Mutations in a nanobody designed against a Dabb family protein

The target was a Dabb family protein from Actinomycetaceae, possibly a single domain of it. The site addressed by the binder, a 117-residue nanobody, spanned a helical surface and neighboring strands. All structures and changes in binding described here came from computation, not measurement.

Target sequence: MLRHVVMWKISADKLGSNAVREDVAERLSAELRALVGVVPGIIDLQAGPNCMNDEENWDFGLVVDFEDEEALRNYAVHPAHLEVVKQIRAVVSARVAVDFKF

Starting nanobody: QVQLQESGGGLVQAGGSLRLSCKASGITFSKLDTTWYRQAPGKERELVALISSQGGIRTVDSVKGRFTISRDNVQNTVYLEMNNLKPEDTAVYYCNAFDNNTMDDYWGQGTQVTVSS

Co-folded model of the target and the binder:
Amino acid sequence: MLRHVVMWKISADKLGSNAVREDVAERLSAELRALVGVVPGIIDLQAGPNCMNDEENWDFGLVVDFEDEEALRNYAVHPAHLEVVKQIRAVVSARVAVDFKF
Amino acid sequence: QVQLQESGGGLVQAGGSLRLSCKASGITFSKLDTTWYRQAPGKERELVALISSQGGIRTVDSVKGRFTISRDNVQNTVYLEMNNLKPEDTAVYYCNAFDNNTMDDYWGQGTQVTVSS
């Protein structure tokens, strides 16, 4: 199986004056969780905002399991995922990821 | 300096073919998501085809089976092979490259495709 791990950092500059970072992180995490049952090939998906009080922590993250690399490639270009990516791009300044087999 | 340069556009009769090229300098396509968009007069820009950094490919239904996106990592070039062209394919075609890690977004200047009936 293949595990895809992602973390994002929300950009203060991209947020509106009334936007709350934690609310945006939760909304995007919910959009990611909603991909289950819509995008084929997701074995398990967990997403959520940072919940620990550490300024060094990033703002929200994703762990998603796939059967193989092909399933990840199909997920990456699926229209539902692309719509979530569009929303993420609007408020995020950085992303890191690691993909590993287990 | 990052530059994306589209080429291969032009005037073609319906049923004809064109191959668009997007050549990058200052950045490497193999690490980027690359998308061809098009914009017809009076319409919003729309996605046509995408090749992800991981090699995933998506083509929208309206051009599926007619258009093919590909990447040549040696030439640092992304292509859009357009076959069986129709007048409704008339638009300015744009190459976009996106780095998912830095959120950097790069655009070419566009190349005109005109399909006459």

Numbering is sequential along each chain rather than by an antibody scheme, and residues belong to the nanobody unless labeled as the target's. Initially, CDR2 lay against the helical surface, with L50, Q54 and R58 covering target L72, R73, V77 and P79. In CDR3, F98, M103 and D105 gathered around target R89, while N101 made a backbone-to-backbone hydrogen bond with target R95.

Trial 1 introduced I57T at a CDR2 residue that grazed target V77. Predicted binding was essentially unchanged, and the starting design remained the running best. Threonine kept the marginal contact. Elsewhere, D33 and N100 engaged target R89 and N101 lost a hydrogen bond to target R95, with no net benefit.

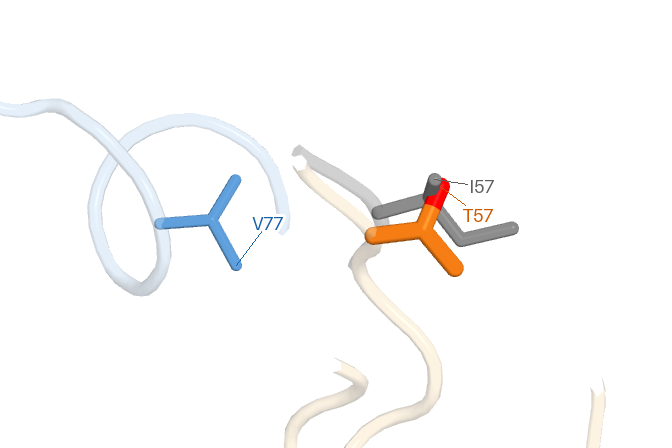
I57T beside target V77, with the old side chain in gray, the new one in orange and the target in blue. These views use one predicted model apiece and draw its polar contacts as dashes; the text follows the consensus of the predictions, so the two can differ.

Trial 2 combined G55A+G56M+N101S. Both glycines lay at the edge of target R73, G56 also brushed target V77, and N101 hydrogen-bonded to target R95. The calculation strongly disfavored this variant and could not place it reliably. Lost glycine flexibility or lost asparagine bonding could have been responsible.

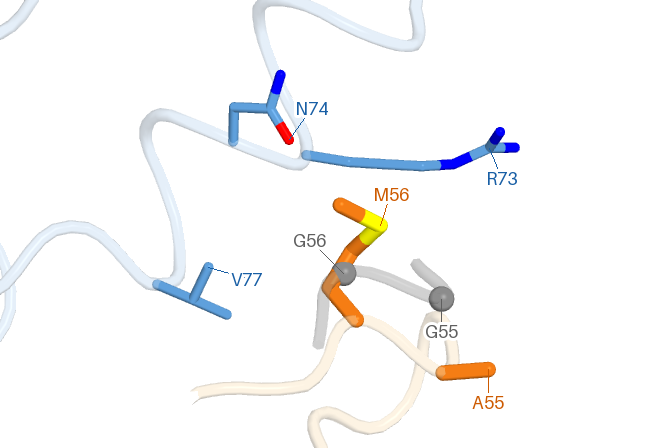
G55A and G56M with target R73, N74 and V77.

Trial 3 made F29L in CDR1, where phenylalanine had no persistent contact with the target. The mutation came out ahead in the prediction and was carried forward. Leucine made no lasting contact either, so the interface did not explain the gain; an effect on loop shape was one possibility.

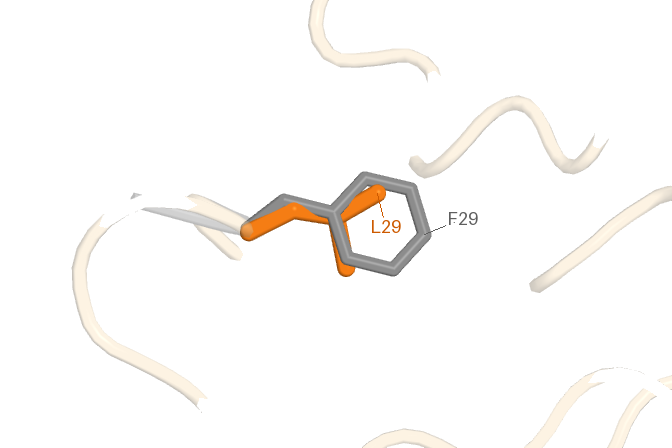
F29L, with no target residue near enough to be shown.

Trial 4 tested M103L, replacing a CDR3 methionine that rested against target R89, V92 and S93. It was expected to reduce affinity sharply. Leucine touched target V92, S93 and A94 but not target R89, and its branched shape may have fitted this strand poorly.

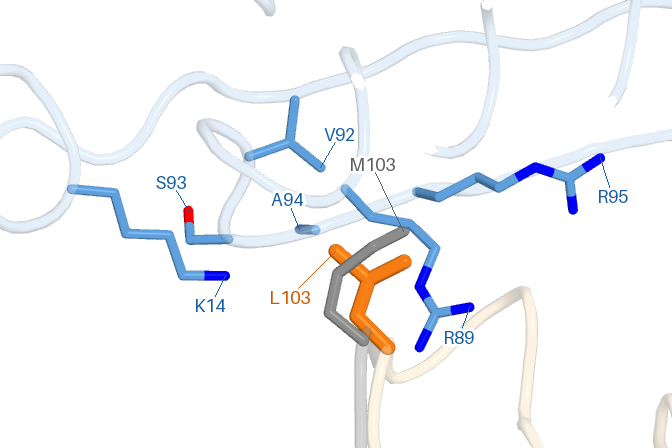
M103L among target R89, V92, S93 and A94.

In trial 5, S52A+R58D+N101G altered a serine bordering target V77, an arginine lying across target V77 and P79, and the asparagine bonded to target R95. The variant was far inferior by the score, with no dependable binding mode. A short, charged aspartate probably suited the nonpolar patch poorly, and glycine may have loosened CDR3, but these effects were not separated.

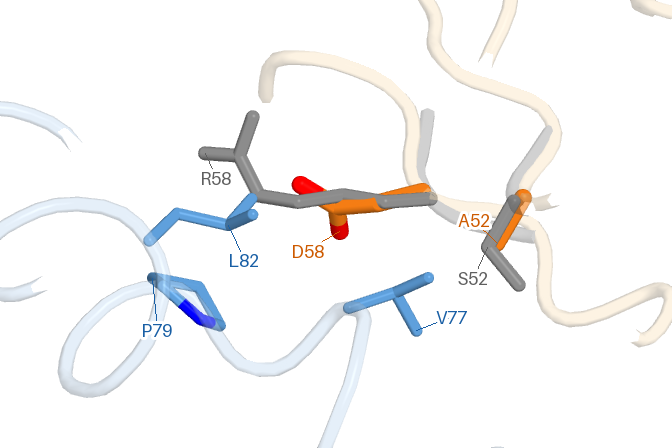
R58D and S52A near target V77, P79 and L82.

Trial 6 returned to the methionine contacting target R89, V92 and S93, with M103Q. The prediction was about level, and methionine stayed. Glutamine retained target V92 and S93. Because it too gave up target R89, leucine's penalty more likely reflected shape than that lost contact: glutamine, like methionine, is long and flexible.

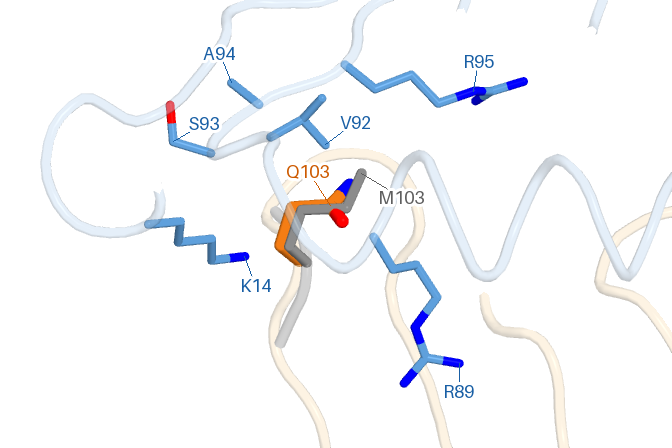
M103Q with target R89, V92 and S93.

Trial 7 applied G55Y+R58M+F98Y. G55 had skimmed target R73, R58 had covered target V77 and P79, and F98 had leaned on target R89. The combination came out far behind in the prediction. Y55 packed against target R73 and A76, and the other two positions kept their partners, but L50, Q54 and N100 lost their packing. The added bulk may have displaced the loops, despite new contacts from N96 and M103.

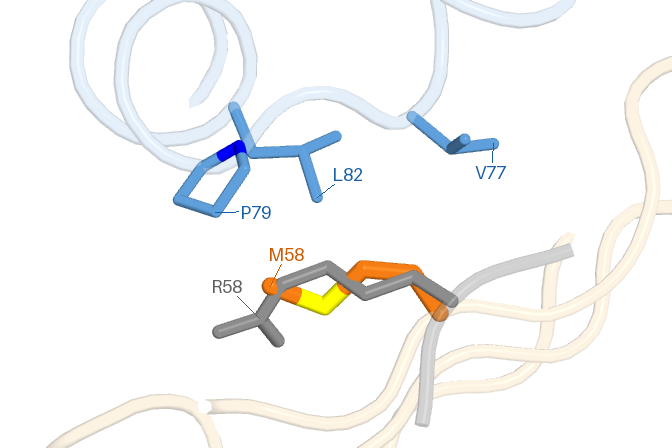
R58M facing target V77, P79 and L82.

Trial 8 changed only the arginine over target V77 and P79, through R58Y. The calculation showed no clear preference, so the running best stood. Tyrosine additionally reached target L82, a gain perhaps offset as Q54 lost its packing with target L72 and N100 with target R95.

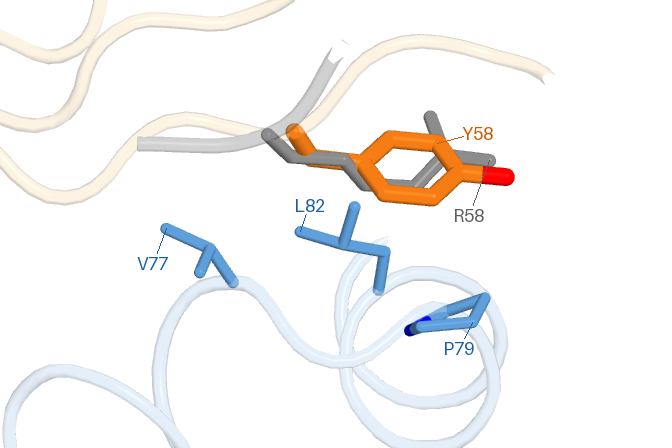
R58Y alongside target V77, P79 and L82.

Trial 9 placed G56D at a glycine in glancing contact with target R73 and V77. The variant was expected to be a much weaker binder. Aspartate packed against both and formed a salt bridge with target R73, but other contacts were lost, including the backbone bond between N101 and target R95. Accommodating the new charge pair apparently cost a better arrangement elsewhere.

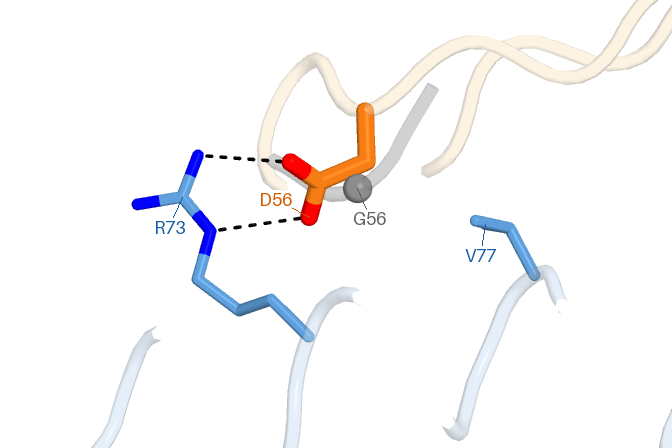
G56D next to target R73 and V77.

Trial 10 made the conservative exchange R58K over target V77 and P79. It was disfavored by the calculation. Lysine touched target V77 and L82 but left target P79, suggesting that positive charge alone could not replace arginine's broad, flat end.

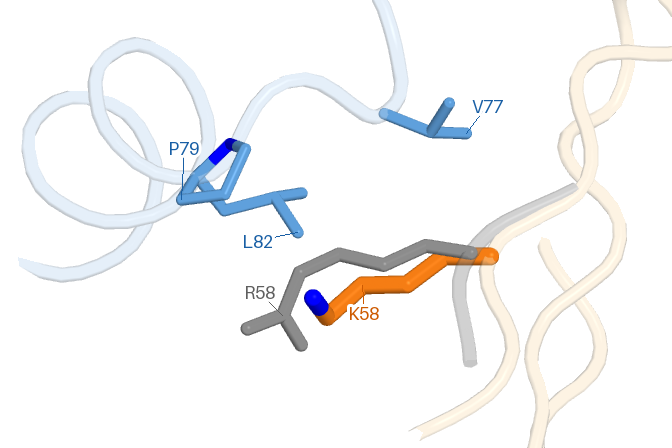
R58K with target V77, P79 and L82.

Trial 11 introduced Q54Y in CDR2. In the running best, this glutamine packed against target L72 and R73 and hydrogen-bonded to target D99. The mutation was expected to enhance affinity and was retained. Tyrosine preserved those interactions, added packing with target A76 and D99, and made a backbone hydrogen bond to target R73. Its ring probably filled the space between helix and strand better while still offering a polar tip.

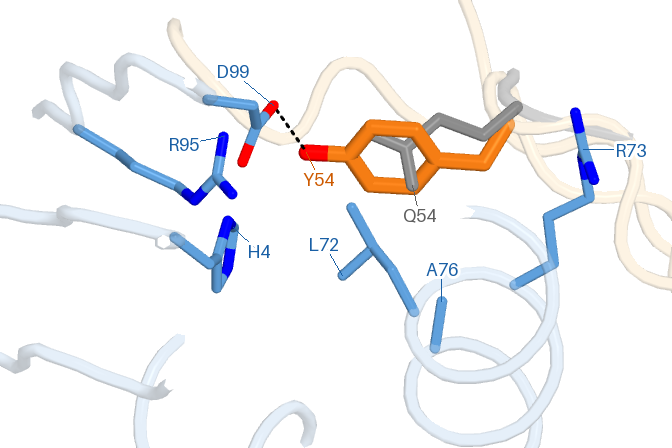
Q54Y among target L72, R73, A76 and D99.

Trial 12 combined L50F+F98L+N101I, at residues contacting target V77, R89 and R95, respectively. The prediction put it far behind and yielded no trustworthy complex. Isoleucine cannot form side-chain hydrogen bonds, and leucine offers arginine no aromatic face, although crowding at position 50 was also plausible.

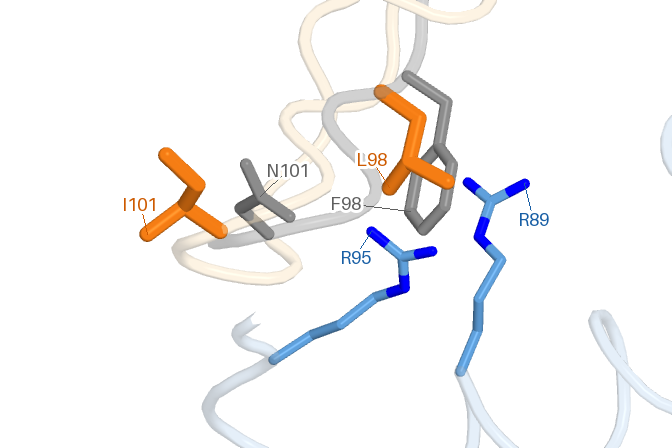
N101I and F98L near target R89 and R95.

Trial 13 tested S52A+I57Y+D105T. S52 lightly touched target A76 and V77, I57 grazed target V77, and D105 formed a salt bridge with target R89. This set was heavily disfavored by the calculation. The light contacts persisted, but T105 left target R89, which D33 and N100 took up. Y54 shifted from target R73 and A76 toward target H4, and that loss of helix packing may have contributed.

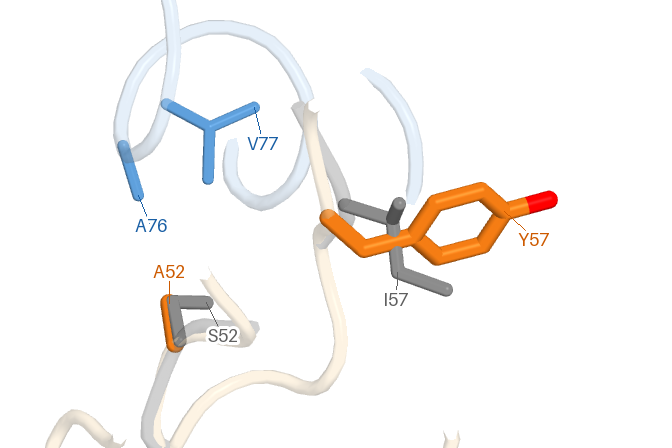
S52A and I57Y beside target A76 and V77.

Trial 14 tested I57T+R58Y+D105N, changing the isoleucine near target V77, the arginine on target V77 and P79, and the aspartate paired with target R89. Superior by the score, it became the running best. T57 stayed peripheral, Y58 packed against target P79 and L82, and N105 made no stable contact. Target R89 lost its contact with M103 but gained a salt bridge from D33 and a hydrogen bond from N100. I57T and R58Y had each been neutral earlier, so the benefit may have required D105N or the combination.

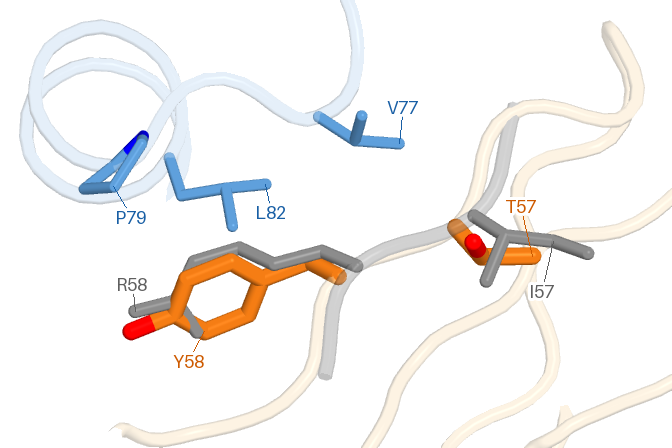
R58Y and I57T with target V77, P79 and L82.

In trial 15, D33T+L50I+Y58R replaced the aspartate now paired with target R89, a leucine skirting target V77 and L82, and the tyrosine on target P79 and L82. A much weaker binder was predicted, and its placement was uncertain. With D105 already gone, removing D33 probably left target R89 without an acidic partner, though the other mutations may also have mattered.

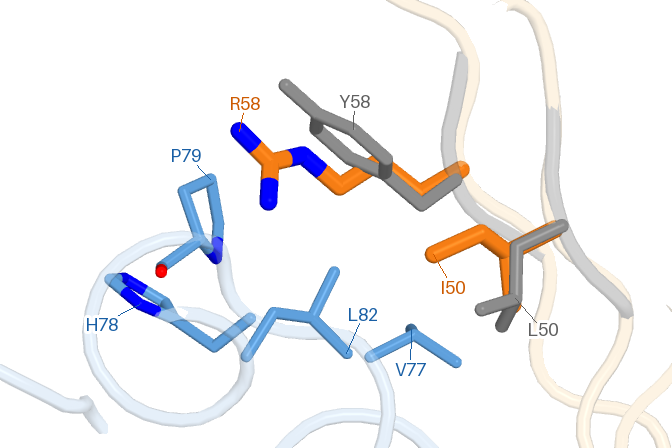
Y58R and L50I, superposed on the earlier design's pose, near target V77, P79 and L82.

Trial 16 made S52Q at the serine bordering target A76 and V77. The calculation disfavored it by a wide margin and found no reliable pose. The longer side chain probably lacked room so close to the helix.

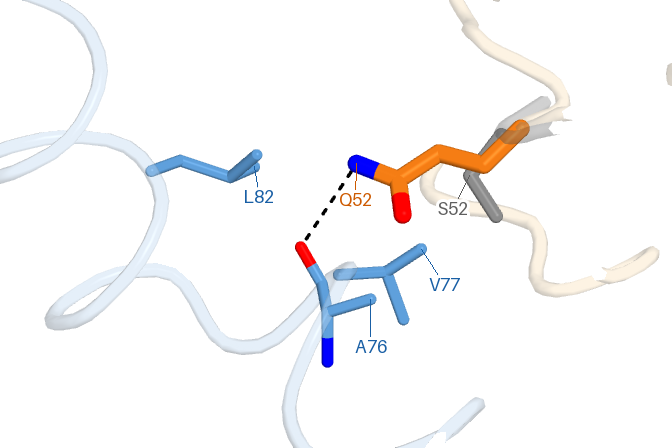
S52Q facing target A76, V77 and L82.

Trial 17 applied Y54H+T57I+N105D. Y54 had engaged target L72, R73, A76 and D99, T57 had brushed target V77, and N105 had no regular partner. The variant was markedly inferior by the score. Histidine kept only target R73, while D105 regained target R89 and D33 and N100 released it. Both the smaller ring and the partial reversal of trial 14 may have contributed.

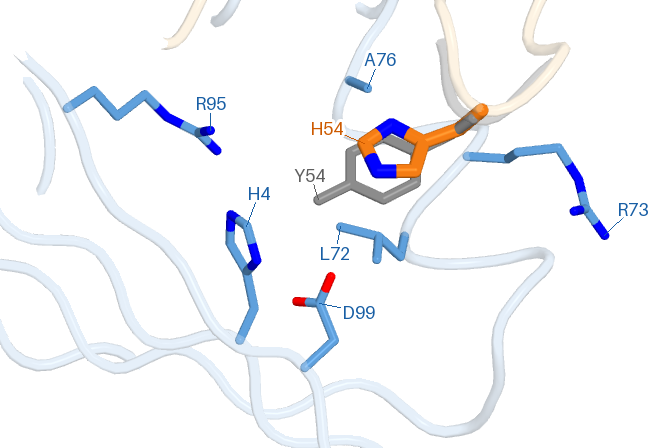
Y54H among target L72, R73, A76 and D99.

Trial 18 introduced L32F at a CDR1 position without sustained target contact. Expected affinity hardly moved, and leucine was kept. Phenylalanine likewise found no partner, consistent with a position outside the interface.

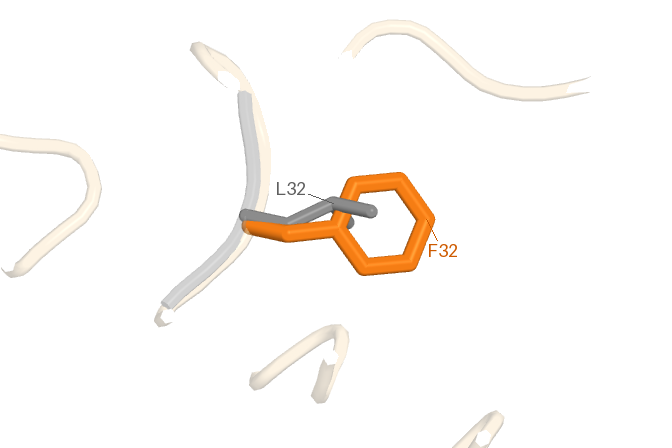
L32F, with no target residue within drawing range.

Trial 19 combined S53D+D99N+M103Q. The nanobody's S53 and D99 had no consistent target contacts, whereas M103 now lay against target V92, S93 and A94. The calculation favored the combination, and it was adopted. D53 and N99 remained without partners, Q103 held target V92 and S93, N101 gained packing with target R95, and Y54 lost target A76. Since M103Q alone had been neutral earlier, an indirect effect on the loops seemed plausible, but the contacts did not identify the cause.

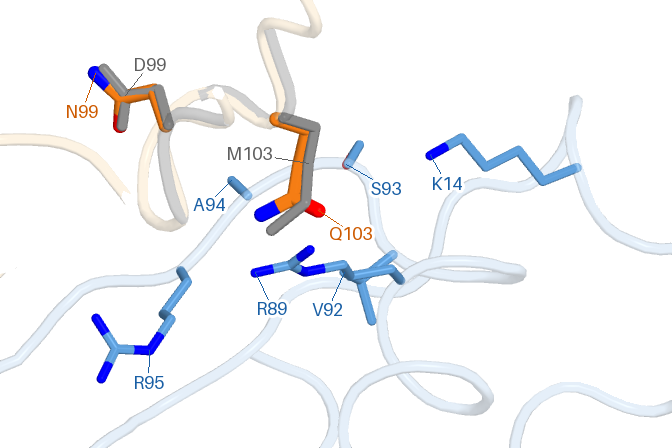
M103Q and the nanobody's D99N near target R89, V92, S93 and R95.

The best design overall carried F29L+S53D+Q54Y+I57T+R58Y+D99N+M103Q+D105N. It came out far ahead of the starting nanobody in the prediction, with a confidently modeled interface.

Final nanobody: QVQLQESGGGLVQAGGSLRLSCKASGITLSKLDTTWYRQAPGKERELVALISDYGGTYTVDSVKGRFTISRDNVQNTVYLEMNNLKPEDTAVYYCNAFNNNTQDNYWGQGTQVTVSS

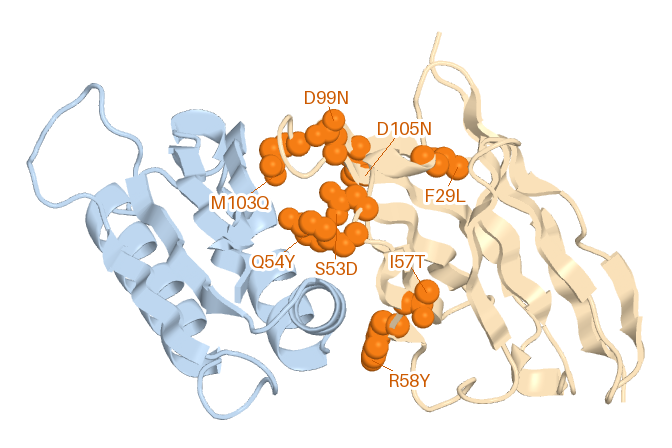
The final complex, with the target in pale blue, the nanobody in pale orange and the mutated side chains as orange spheres.

Against this target, the predictions favor tyrosine at position 54, packing with target L72 and R73 and hydrogen-bonding to target D99, and a broad side chain at position 58, tyrosine or arginine, over target P79. They favor surrounding target R89 with an acid, an aromatic ring and a hydrogen-bond partner, here D33, F98 and N100. Along the strand, they favor N101 bonded to target R95, although it was replaced only in combinations, and flexible methionine or glutamine at position 103 against target V92 and S93. They argue against leucine at 103, lysine at 58, glutamine in place of the small S52, and aspartate in place of G56, even when it adds a salt bridge.